Scientist: The target is an XRE family transcriptional regulator from Paenibacillaceae.

Target sequence: MAKRRFVTNIQEVRKERGMTQQEVGQGFRKPVDITMISRWERGVVRPTATNLLELARVLKINPAKLHFVEDRQDSL

Starting nanobody, numbered sequentially: QVQLVETGGGLVQPGGSLRLSCTASGFDSSISLITWYRQAPGKQRELVAVINGSGTQTNYTDSVRGRFTISRDNTKNMVYLQMNSLKPEDTAVYYCNVFRSSSWGQGTQVTVSS

Structure prediction before any mutation:
């Protein structure tokens, strides 16, 4: 059964930095497999808080600007 | 500064269609997520749809899935919400925004009434 999906900007940020998924995964202190990078980019799974901070560091972006939006986000 | 302009609202009968347009500026459109929200009288503003910068990922709240389609044209800096099979419960002011922006446009009223 497919999980609810997030819409995320990870792929756009990676492409703006000119990085491959492999380069992103290799930038982690403990390398992350391409499969997991792909799952994060497709919004299938949300990174843990620790992985989100490392992802932001590798992508050279403020962590607050990496977004994951569920289909049932609350109103303001 | 993020600036939002919503257009395309109106009065329509149940089962009808409307296409909303959003012009948004003052942000990095390549990495920003654009959302449509709606707020019915006496209710909190709720998320309706979201689209990523490239337009390749979308999602919807359950009550509109299959009826509404969010899309974008980055050459015109426009985001659209195609609303089909409209129901009275879709009546609301519709807003577009950059996700997590605190700047809001005036919205556009959609009224679905027989």
């Amino acid at each position: 059964m497919a999980k609810r999906r997030f819409v995320t900007n990870i792929q756009e940020v990676r492409k703006e930095r000119g990085m491959t998924q492999q380069e992103v995964g290799q930038g982690f202190r403990k390398p992350v497999d391409i499969t997991m990078i792909s799952r994060w980019e497709r919004g299938v799974v949300r990174p843990t808080a620790t992985n989100l901070l490392e992802l932001a560091r590798v992508l050279k972006i403020n962590p607050a600007k990496l977004h994951f939006v569920e289909d049932r986000q609350d109103s303001l | 500064q993020v600036q939002l302009v919503e257009t395309g609202g109106g009065l329509v009968q149940p089962g009808g269609s409307l296409r909303l347009s959003c012009t948004a500026s003052g942000f990095d459109s390549s990495i920003s997520l654009i959302t449509w929200y709606r707020q019915a009288p006496g209710k909190q503003r709720e998320l309706v749809a979201v689209i990523n910068g490239s337009g390749t990922q979308t999602n919807y709240t359950d009550s509109v899935r299959g009826r509404f389609t969010i899309s974008r044209d980055n050459t015109k800096n426009m985001v659209y919400l195609q609303m089909n099979s409209l129901k009275p419960e879709d009546t609301a002011v519709y807003y577009c925004n950059v996700f997590r922006s605190s700047s809001w446009g005036q919205g556009t009223q959609v009224t679905v009434s027989s």

Colleague: All structures and binding changes here are computed from predicted interfaces, not measured.

Scientist: The first mutant carries Ser30Arg in CDR1 and Ser54Thr in CDR2. Ser30 hydrogen-bonds to the target's Glu16, while Ser54 packs against its Glu12 and bonds to it through both backbone and side chain. What happens?

Colleague: Predicted affinity is about unchanged, so the starting design remains the incumbent. Arg30 rests against Glu16 without forming a salt bridge, and Thr54 keeps the packing and side-chain bond but loses the backbone bond. Placing opposite charges nearby does not guarantee a gain.

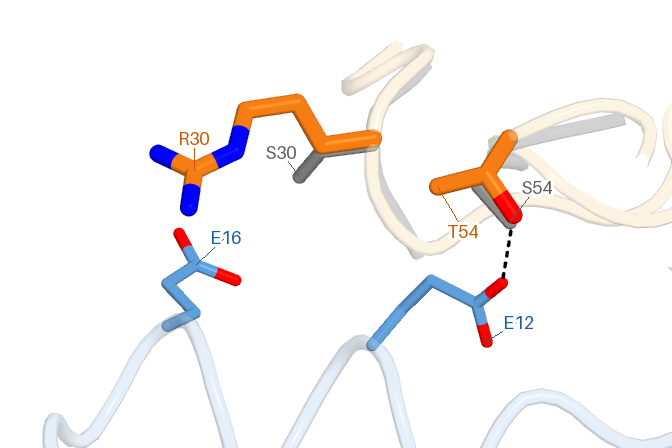
Ser30Arg and Ser54Thr beside Glu12 and Glu16, with old side chains gray, new ones orange and target residues blue. The close-ups each come from a single predicted structure, whose polar contacts are dashed; a bond that most other predictions lack is treated as absent in the text.

Scientist: What about Gln57Leu in CDR2 with Ser102Asp in CDR3? Gln57 lies against the target's Val7 and hydrogen-bonds to the backbone of Thr8 and Glu41. Ser102 has no lasting contact.

Colleague: Predicted affinity is higher, and both replacements enter the incumbent. Leu57 gives up the hydrogen bonds but packs against Val7 and Arg42, whose long side chain offers nonpolar surface. Asp102 makes no steady contact, so leucine is the likelier contributor, though the pair cannot be separated.

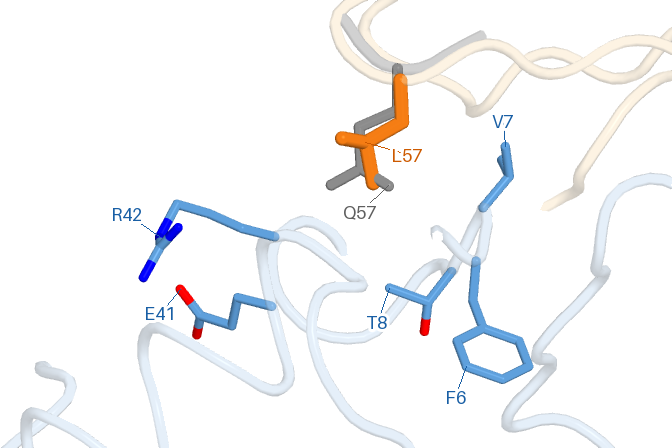
Gln57Leu among target Val7, Thr8, Glu41 and Arg42.

Scientist: Suppose Leu57Gln comes with Arg100Gly in CDR3. Leu57 has those Val7 and Arg42 contacts, and Arg100 only grazes the target's His67 and Asp74.

Colleague: That gives lower predicted affinity, and the incumbent stays. Gln57 recovers its hydrogen bonds but leaves Arg42, and Gly100 has no steady contact. The binder's Leu33 gains packing on target Thr8, while its Asn59 loses a bond to the Arg5 backbone. Packing may be worth more than hydrogen bonds at 57.

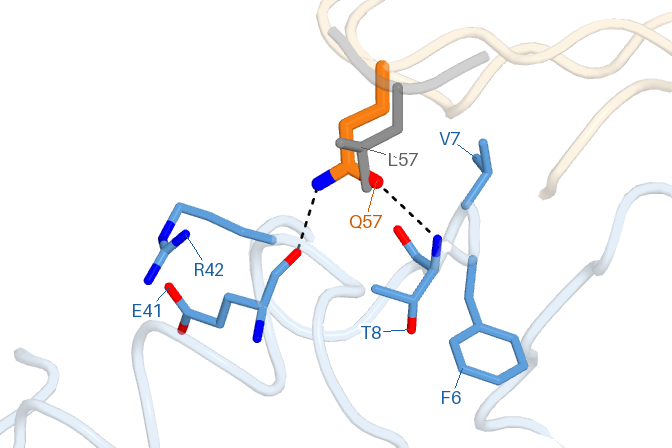
Leu57Gln with target Val7, Thr8, Glu41 and Arg42.

Scientist: Next come Ile34Met in CDR1 and Asn59Gly in CDR2. Ile34 makes no regular target contact. In the incumbent, Asn59 bonds to the target's Arg5 backbone and packs against Asp71.

Colleague: This mutant has higher predicted affinity and becomes the incumbent. Met34 stays off the target, and Gly59 only brushes Val7 and Asp71. However, the backbone of the binder's Tyr60 now hydrogen-bonds to Asp71. Binder Ile31 also reaches Glu16, while Ser54 loses packing on Glu12. Removing the side chain at 59 plausibly lets Asp71 approach the main chain.

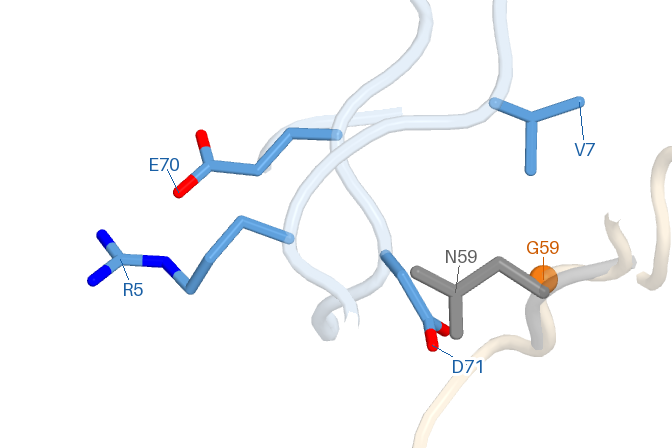
Asn59Gly near target Arg5, Val7 and Asp71.

Scientist: How does Leu57Asp fare with Arg100Ser? Leu57 now touches the target's Arg4, Val7 and Arg42, and Arg100 skims His67.

Colleague: Predicted affinity is much lower, with no reliable placement of the binder, so new contacts cannot be read. Aspartate might seem suited to the nearby arginines, but a short, charged side chain is probably a poor substitute for leucine against Val7.

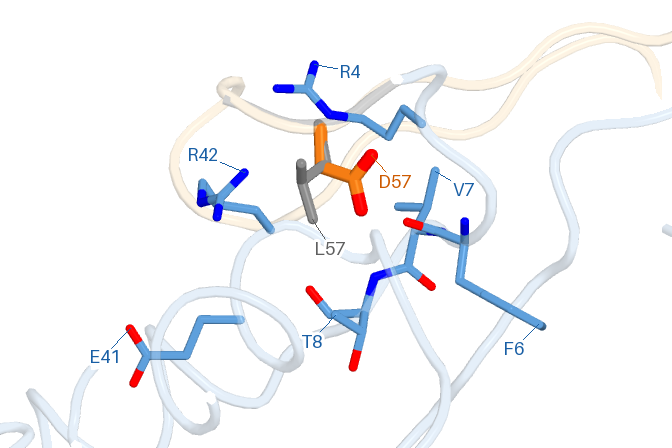
Leu57Asp laid onto the earlier design's pose, near target Arg4, Val7 and Arg42.

Scientist: And Leu57Arg with Gly59Asn? The leucine packs against those same three target residues, while the glycine scarcely meets Val7 and Asp71.

Colleague: The incumbent holds, as predicted affinity is far lower. Arg57 keeps Arg42 but loses the Arg4 and Val7 packing, and sits near Arg5, where repulsion is likely. Asn59 regains its old contacts, while the binder loses the Tyr60 bond to Asp71 and the Ile31 contact with Glu16. Either replacement could be costly.

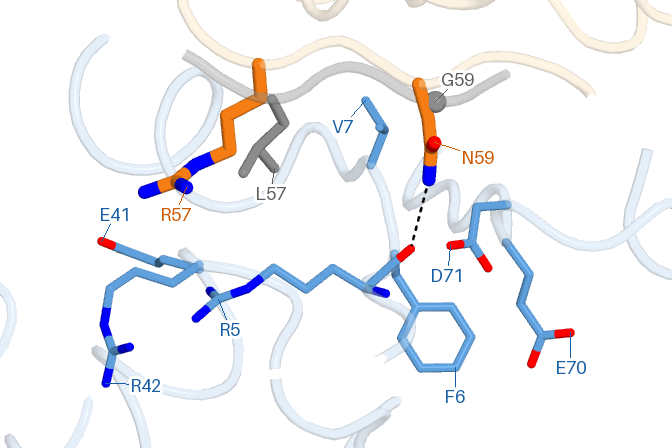
Leu57Arg and Gly59Asn with target Arg5, Val7, Arg42 and Asp71.

Scientist: Take Leu57Ser with Gly59Asn, again replacing the leucine on the target's Val7 and arginines and the glycine beside Asp71.

Colleague: Predicted affinity is much lower, and the binder shifts position. Ser57 only grazes the target's Phe6 and Val7, probably being too small and polar to cover the patch. Asn59 packs against Asp71, the Tyr60 bond disappears, and the binder's Asp62 comes close to the similarly charged Asp71.

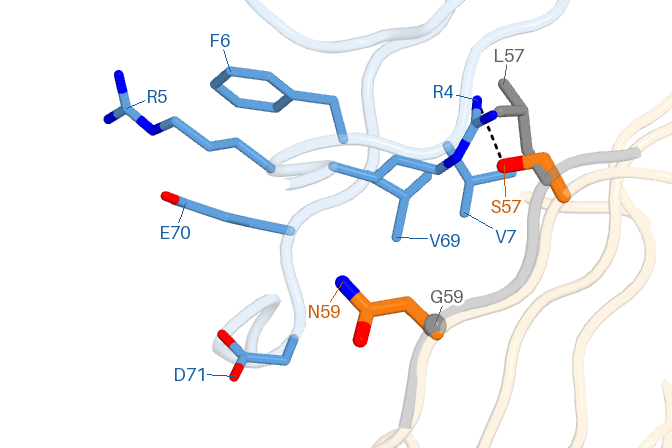
Leu57Ser and Gly59Asn near target Phe6, Val7 and Asp71.

Scientist: What if Gly59Asn accompanies Asn52Thr in CDR2? Asn52 packs against and hydrogen-bonds to the target's Glu12, and Gly59 lightly touches Val7 and Asp71.

Colleague: Here predicted affinity is lower. Thr52 preserves both Glu12 interactions, and the binder's Ser54 adds packing there. Asn59 again meets Arg5 and Asp71, but Asp71 loses its bond to binder Tyr60 and its salt bridge with binder Arg65. That points toward position 59, without clearing the threonine.

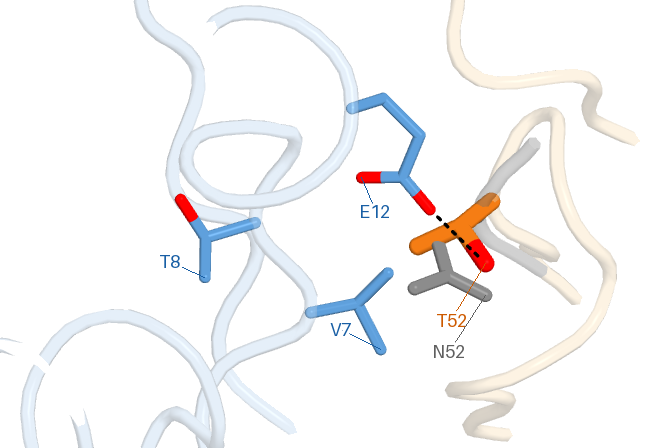
Asn52Thr beside target Val7, Thr8 and Glu12.

Scientist: Now consider Thr56Val and Leu57Ile, both in CDR2. Thr56 brushes the target's Arg4 and Gln11, and Leu57 packs against Arg4, Val7 and Arg42.

Colleague: The result is a far lower predicted affinity. Val56 has no steady contact, and Ile57 keeps Val7 and Arg42 but not Arg4. Both new residues are nonpolar and branch next to the backbone, which may fit this loop poorly. The modest contact changes hardly explain so large a drop.

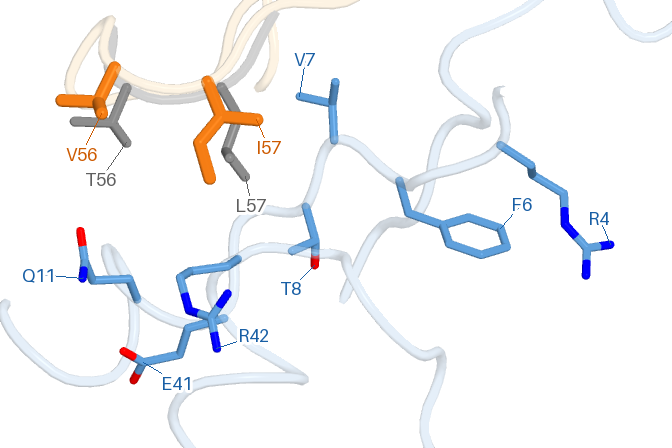
Thr56Val and Leu57Ile with target Arg4, Val7, Gln11 and Arg42.

Scientist: What of Leu33Thr in CDR1 with Arg100Val? Leu33 nestles against the target's Val7, Thr8, Asn9 and His67, whereas Arg100 just reaches His67.

Colleague: Predicted affinity is much lower, and the binder sits differently. Thr33 retains only Asn9 and forms hydrogen bonds to Glu12, while Val100 grazes Glu16. The binder's Thr35 bonds to His67, its Phe99 reaches Glu12 and Val13, and its Ile31 loses the Asn9 bond and Glu12 packing. Leucine may anchor the original arrangement in a way threonine cannot.

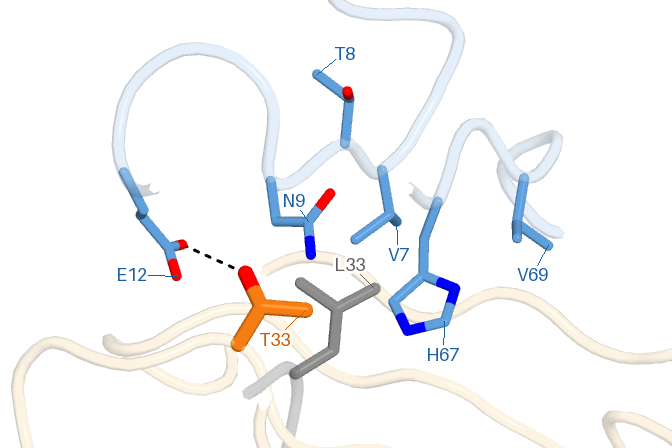
Leu33Thr among target Val7, Asn9, Glu12 and His67.

Scientist: Then there is Leu33Met with Leu57Ala. Both leucines touch the target's Val7, with Leu33 also on Thr8, Asn9 and His67, and Leu57 on Arg4 and Arg42.

Colleague: Again predicted affinity is far lower. Met33 keeps all those contacts and adds Val69, but Ala57 reaches only Arg4, and the binder's Ile31 loses its backbone bond to Asn9. Shortening 57 is the more obvious suspect, although methionine could also disturb CDR1.

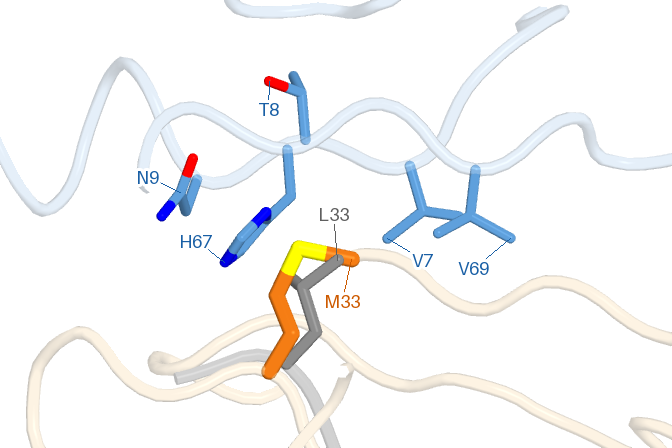
Leu33Met against target Val7, Thr8, Asn9, His67 and Val69.

Scientist: How about Gly53Ser in CDR2 and Phe99Gly in CDR3? Gly53 skims the target's Glu12, and Phe99 lies against His67 and Val69.

Colleague: This pair leaves predicted affinity much lower. Ser53 still only skims Glu12, and Gly99 keeps just a faint contact with His67. Binder Arg65 gains packing on Gln73, while Ile31 leaves Glu16. Removing the aromatic ring likely uncovers a nonpolar patch, though the serine may contribute too.

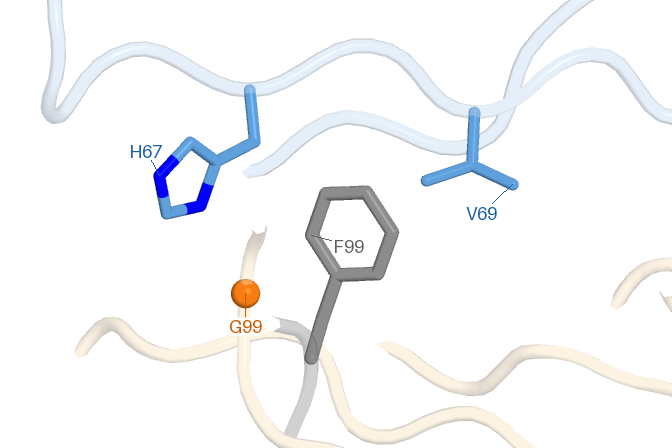
Phe99Gly beside target His67 and Val69.

Scientist: Another mutant has Thr56Glu and Gly59Tyr. The threonine grazes the target's Arg4 and Gln11, and the glycine grazes Val7 and Asp71.

Colleague: Its predicted affinity is far lower. Glu56 brushes Gln11 and makes no salt bridge with Arg4. Tyr59 packs against Asp71, but the Tyr60 backbone bond is lost, as with asparagine, suggesting that a side chain here gets in the way. A new backbone bond from binder Gly53 to Glu12 does not compensate.

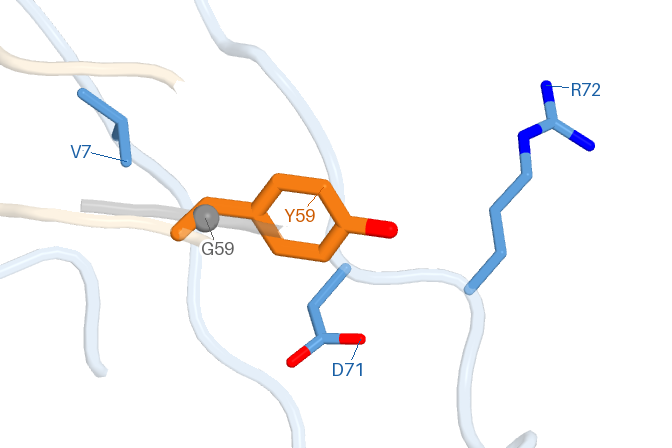
Gly59Tyr near target Val7, Asp71 and Arg72.

Scientist: What follows from Leu57Ile with Phe99Val? Leu57 covers the target's Arg4, Val7 and Arg42, and Phe99 covers His67 and Val69.

Colleague: Much lower predicted affinity, although both positions stay nonpolar. Ile57 again misses Arg4, and Val99 touches the same partners with a smaller side chain. Binder Arg100 settles against His67, and Ile31 loses Glu16. Shape and size probably matter here as well as hydrophobicity.

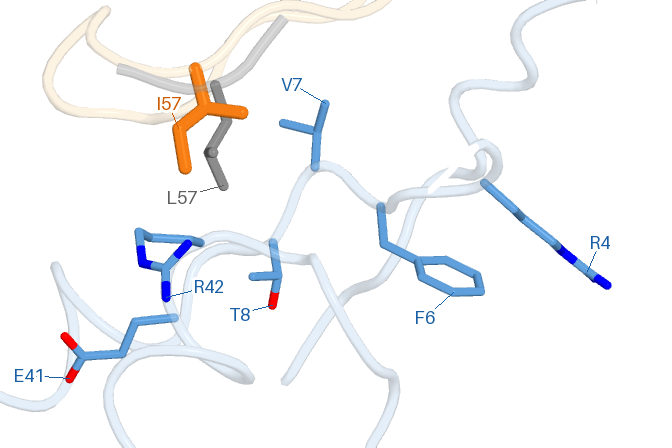
Leu57Ile with target Arg4, Val7 and Arg42.

Scientist: Consider Ile31Leu in CDR1 with Ile51Pro in CDR2. Ile31 bonds through its backbone to the target's Asn9 and packs against helical Glu12, Val13 and Glu16. Ile51 hardly touches Val7.

Colleague: Predicted affinity is far lower, and the binding arrangement is too uncertain to interpret. Proline lacks a backbone NH and could distort the strand leading into the CDR2 loop. Leucine might also fit the helix less well, but neither effect is isolated.

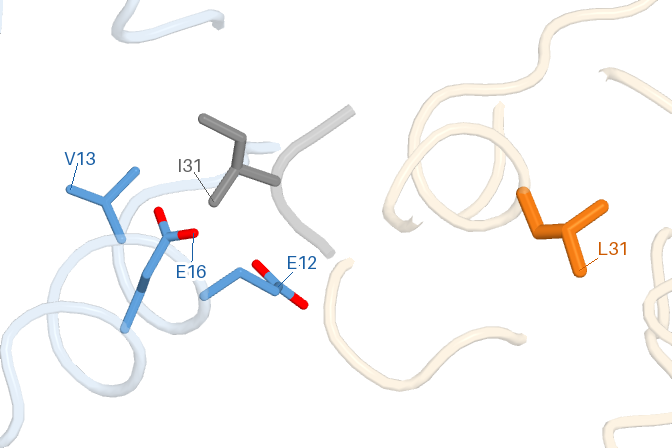
Ile31Leu laid onto the earlier design's pose, beside target Glu12, Val13 and Glu16.

Scientist: And Gly53Ser together with Gly59Asn? These glycines make only slight target contacts, the first with Glu12 and the second with Val7 and Asp71.

Colleague: The mutant comes out with much lower predicted affinity. Ser53 adds no firm contact, and Asn59 returns to Arg5 and Asp71. The binder loses the Tyr60 and Ser54 backbone bonds and Ile31's packing on Glu16, and its Asp62 nears Asp71. Glycine may provide room or backbone freedom at both positions.

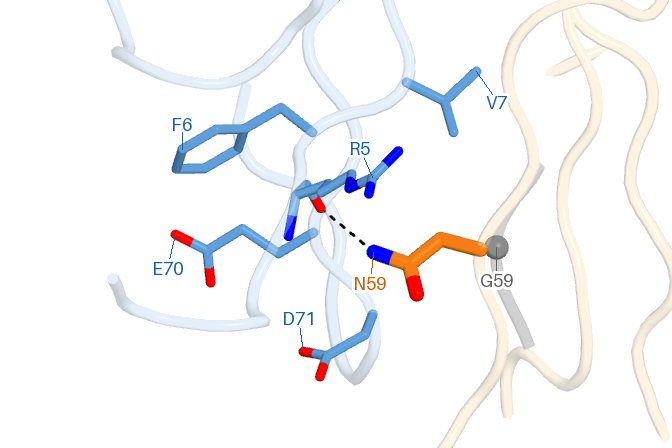
Gly59Asn near target Arg5, Val7 and Asp71.

Scientist: What does Leu57Ile do with Gly59Arg? Leu57 rests on the target's Arg4, Val7 and Arg42, and Gly59 just meets Val7 and Asp71.

Colleague: Predicted affinity is far lower, and no dependable pose emerges. Arginine could in principle pair with Asp71, but its bulk may crowd that site, and isoleucine may fit poorly at 57. Both explanations remain tentative.

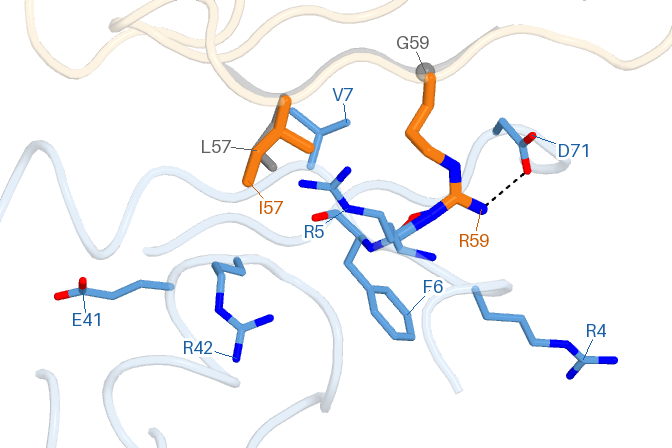
Leu57Ile and Gly59Arg with target Arg4, Val7, Arg42 and Asp71.

Scientist: How do Asp28Ser in CDR1 and Ile51Val in CDR2 fare? Asp28 sits near the target's Glu16, also negative, and Ile51 grazes Val7.

Colleague: Predicted affinity is higher, making this the incumbent. Ser28 has no steady target contact, and Val51 still grazes Val7. Relief of repulsion from Glu16 is the likely reason, although the valine may share the credit.

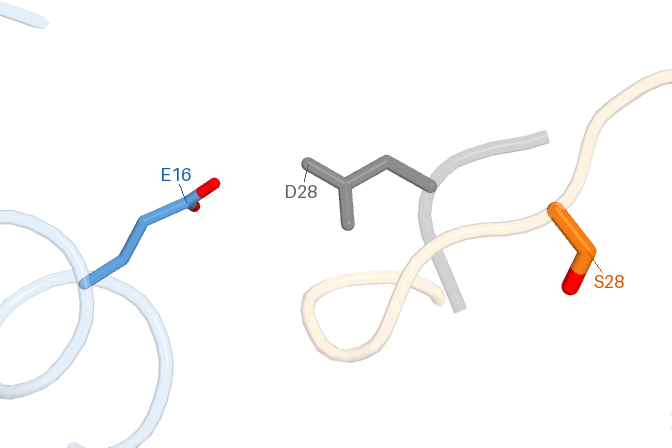
Asp28Ser beside target Glu16.

Scientist: Which design is best overall?

Colleague: That one, with far higher predicted affinity than the start and a confidently modelled interface. It carries Asp28Ser, Ile34Met, Ile51Val, Gln57Leu, Asn59Gly and Ser102Asp.

Its sequence is: QVQLVETGGGLVQPGGSLRLSCTASGFSSSISLMTWYRQAPGKQRELVAVVNGSGTLTGYTDSVRGRFTISRDNTKNMVYLQMNSLKPEDTAVYYCNVFRSDSWGQGTQVTVSS

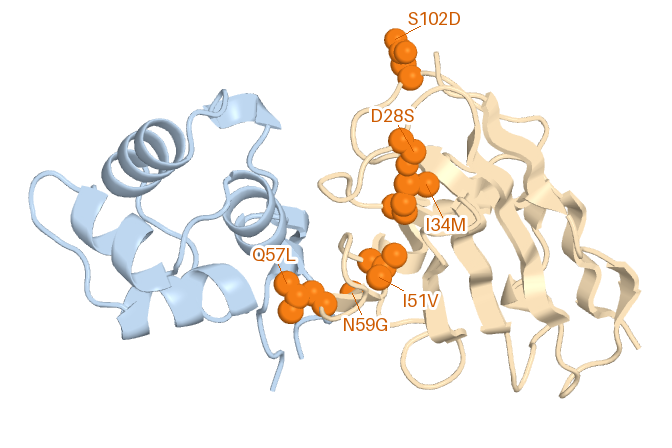
The whole final complex, with the target pale blue, the binder pale orange and side chains that differ from the start as orange spheres.

Scientist: So what does this target want from a binder?

Colleague: The predictions favor well-fitted nonpolar side chains over the target's Val7, His67 and Val69, supplied by the binder's Leu33, Val50, Leu57 and Phe99. Ile31 packs against the target's helix and bonds to Asn9, while the small polar Asn52 and Ser54 hydrogen-bond to Glu12. Glycine at 59 appears to let the Tyr60 backbone reach Asp71, which also pairs with the binder's Arg65.

They argue against negative charge at 28, side chains at 53 or 59, proline at 51, shrinking 33 or 99, and replacing Leu57, even with isoleucine. Because the replacements come in pairs, the recurring patterns at 57 and 59 are the firmest guidance.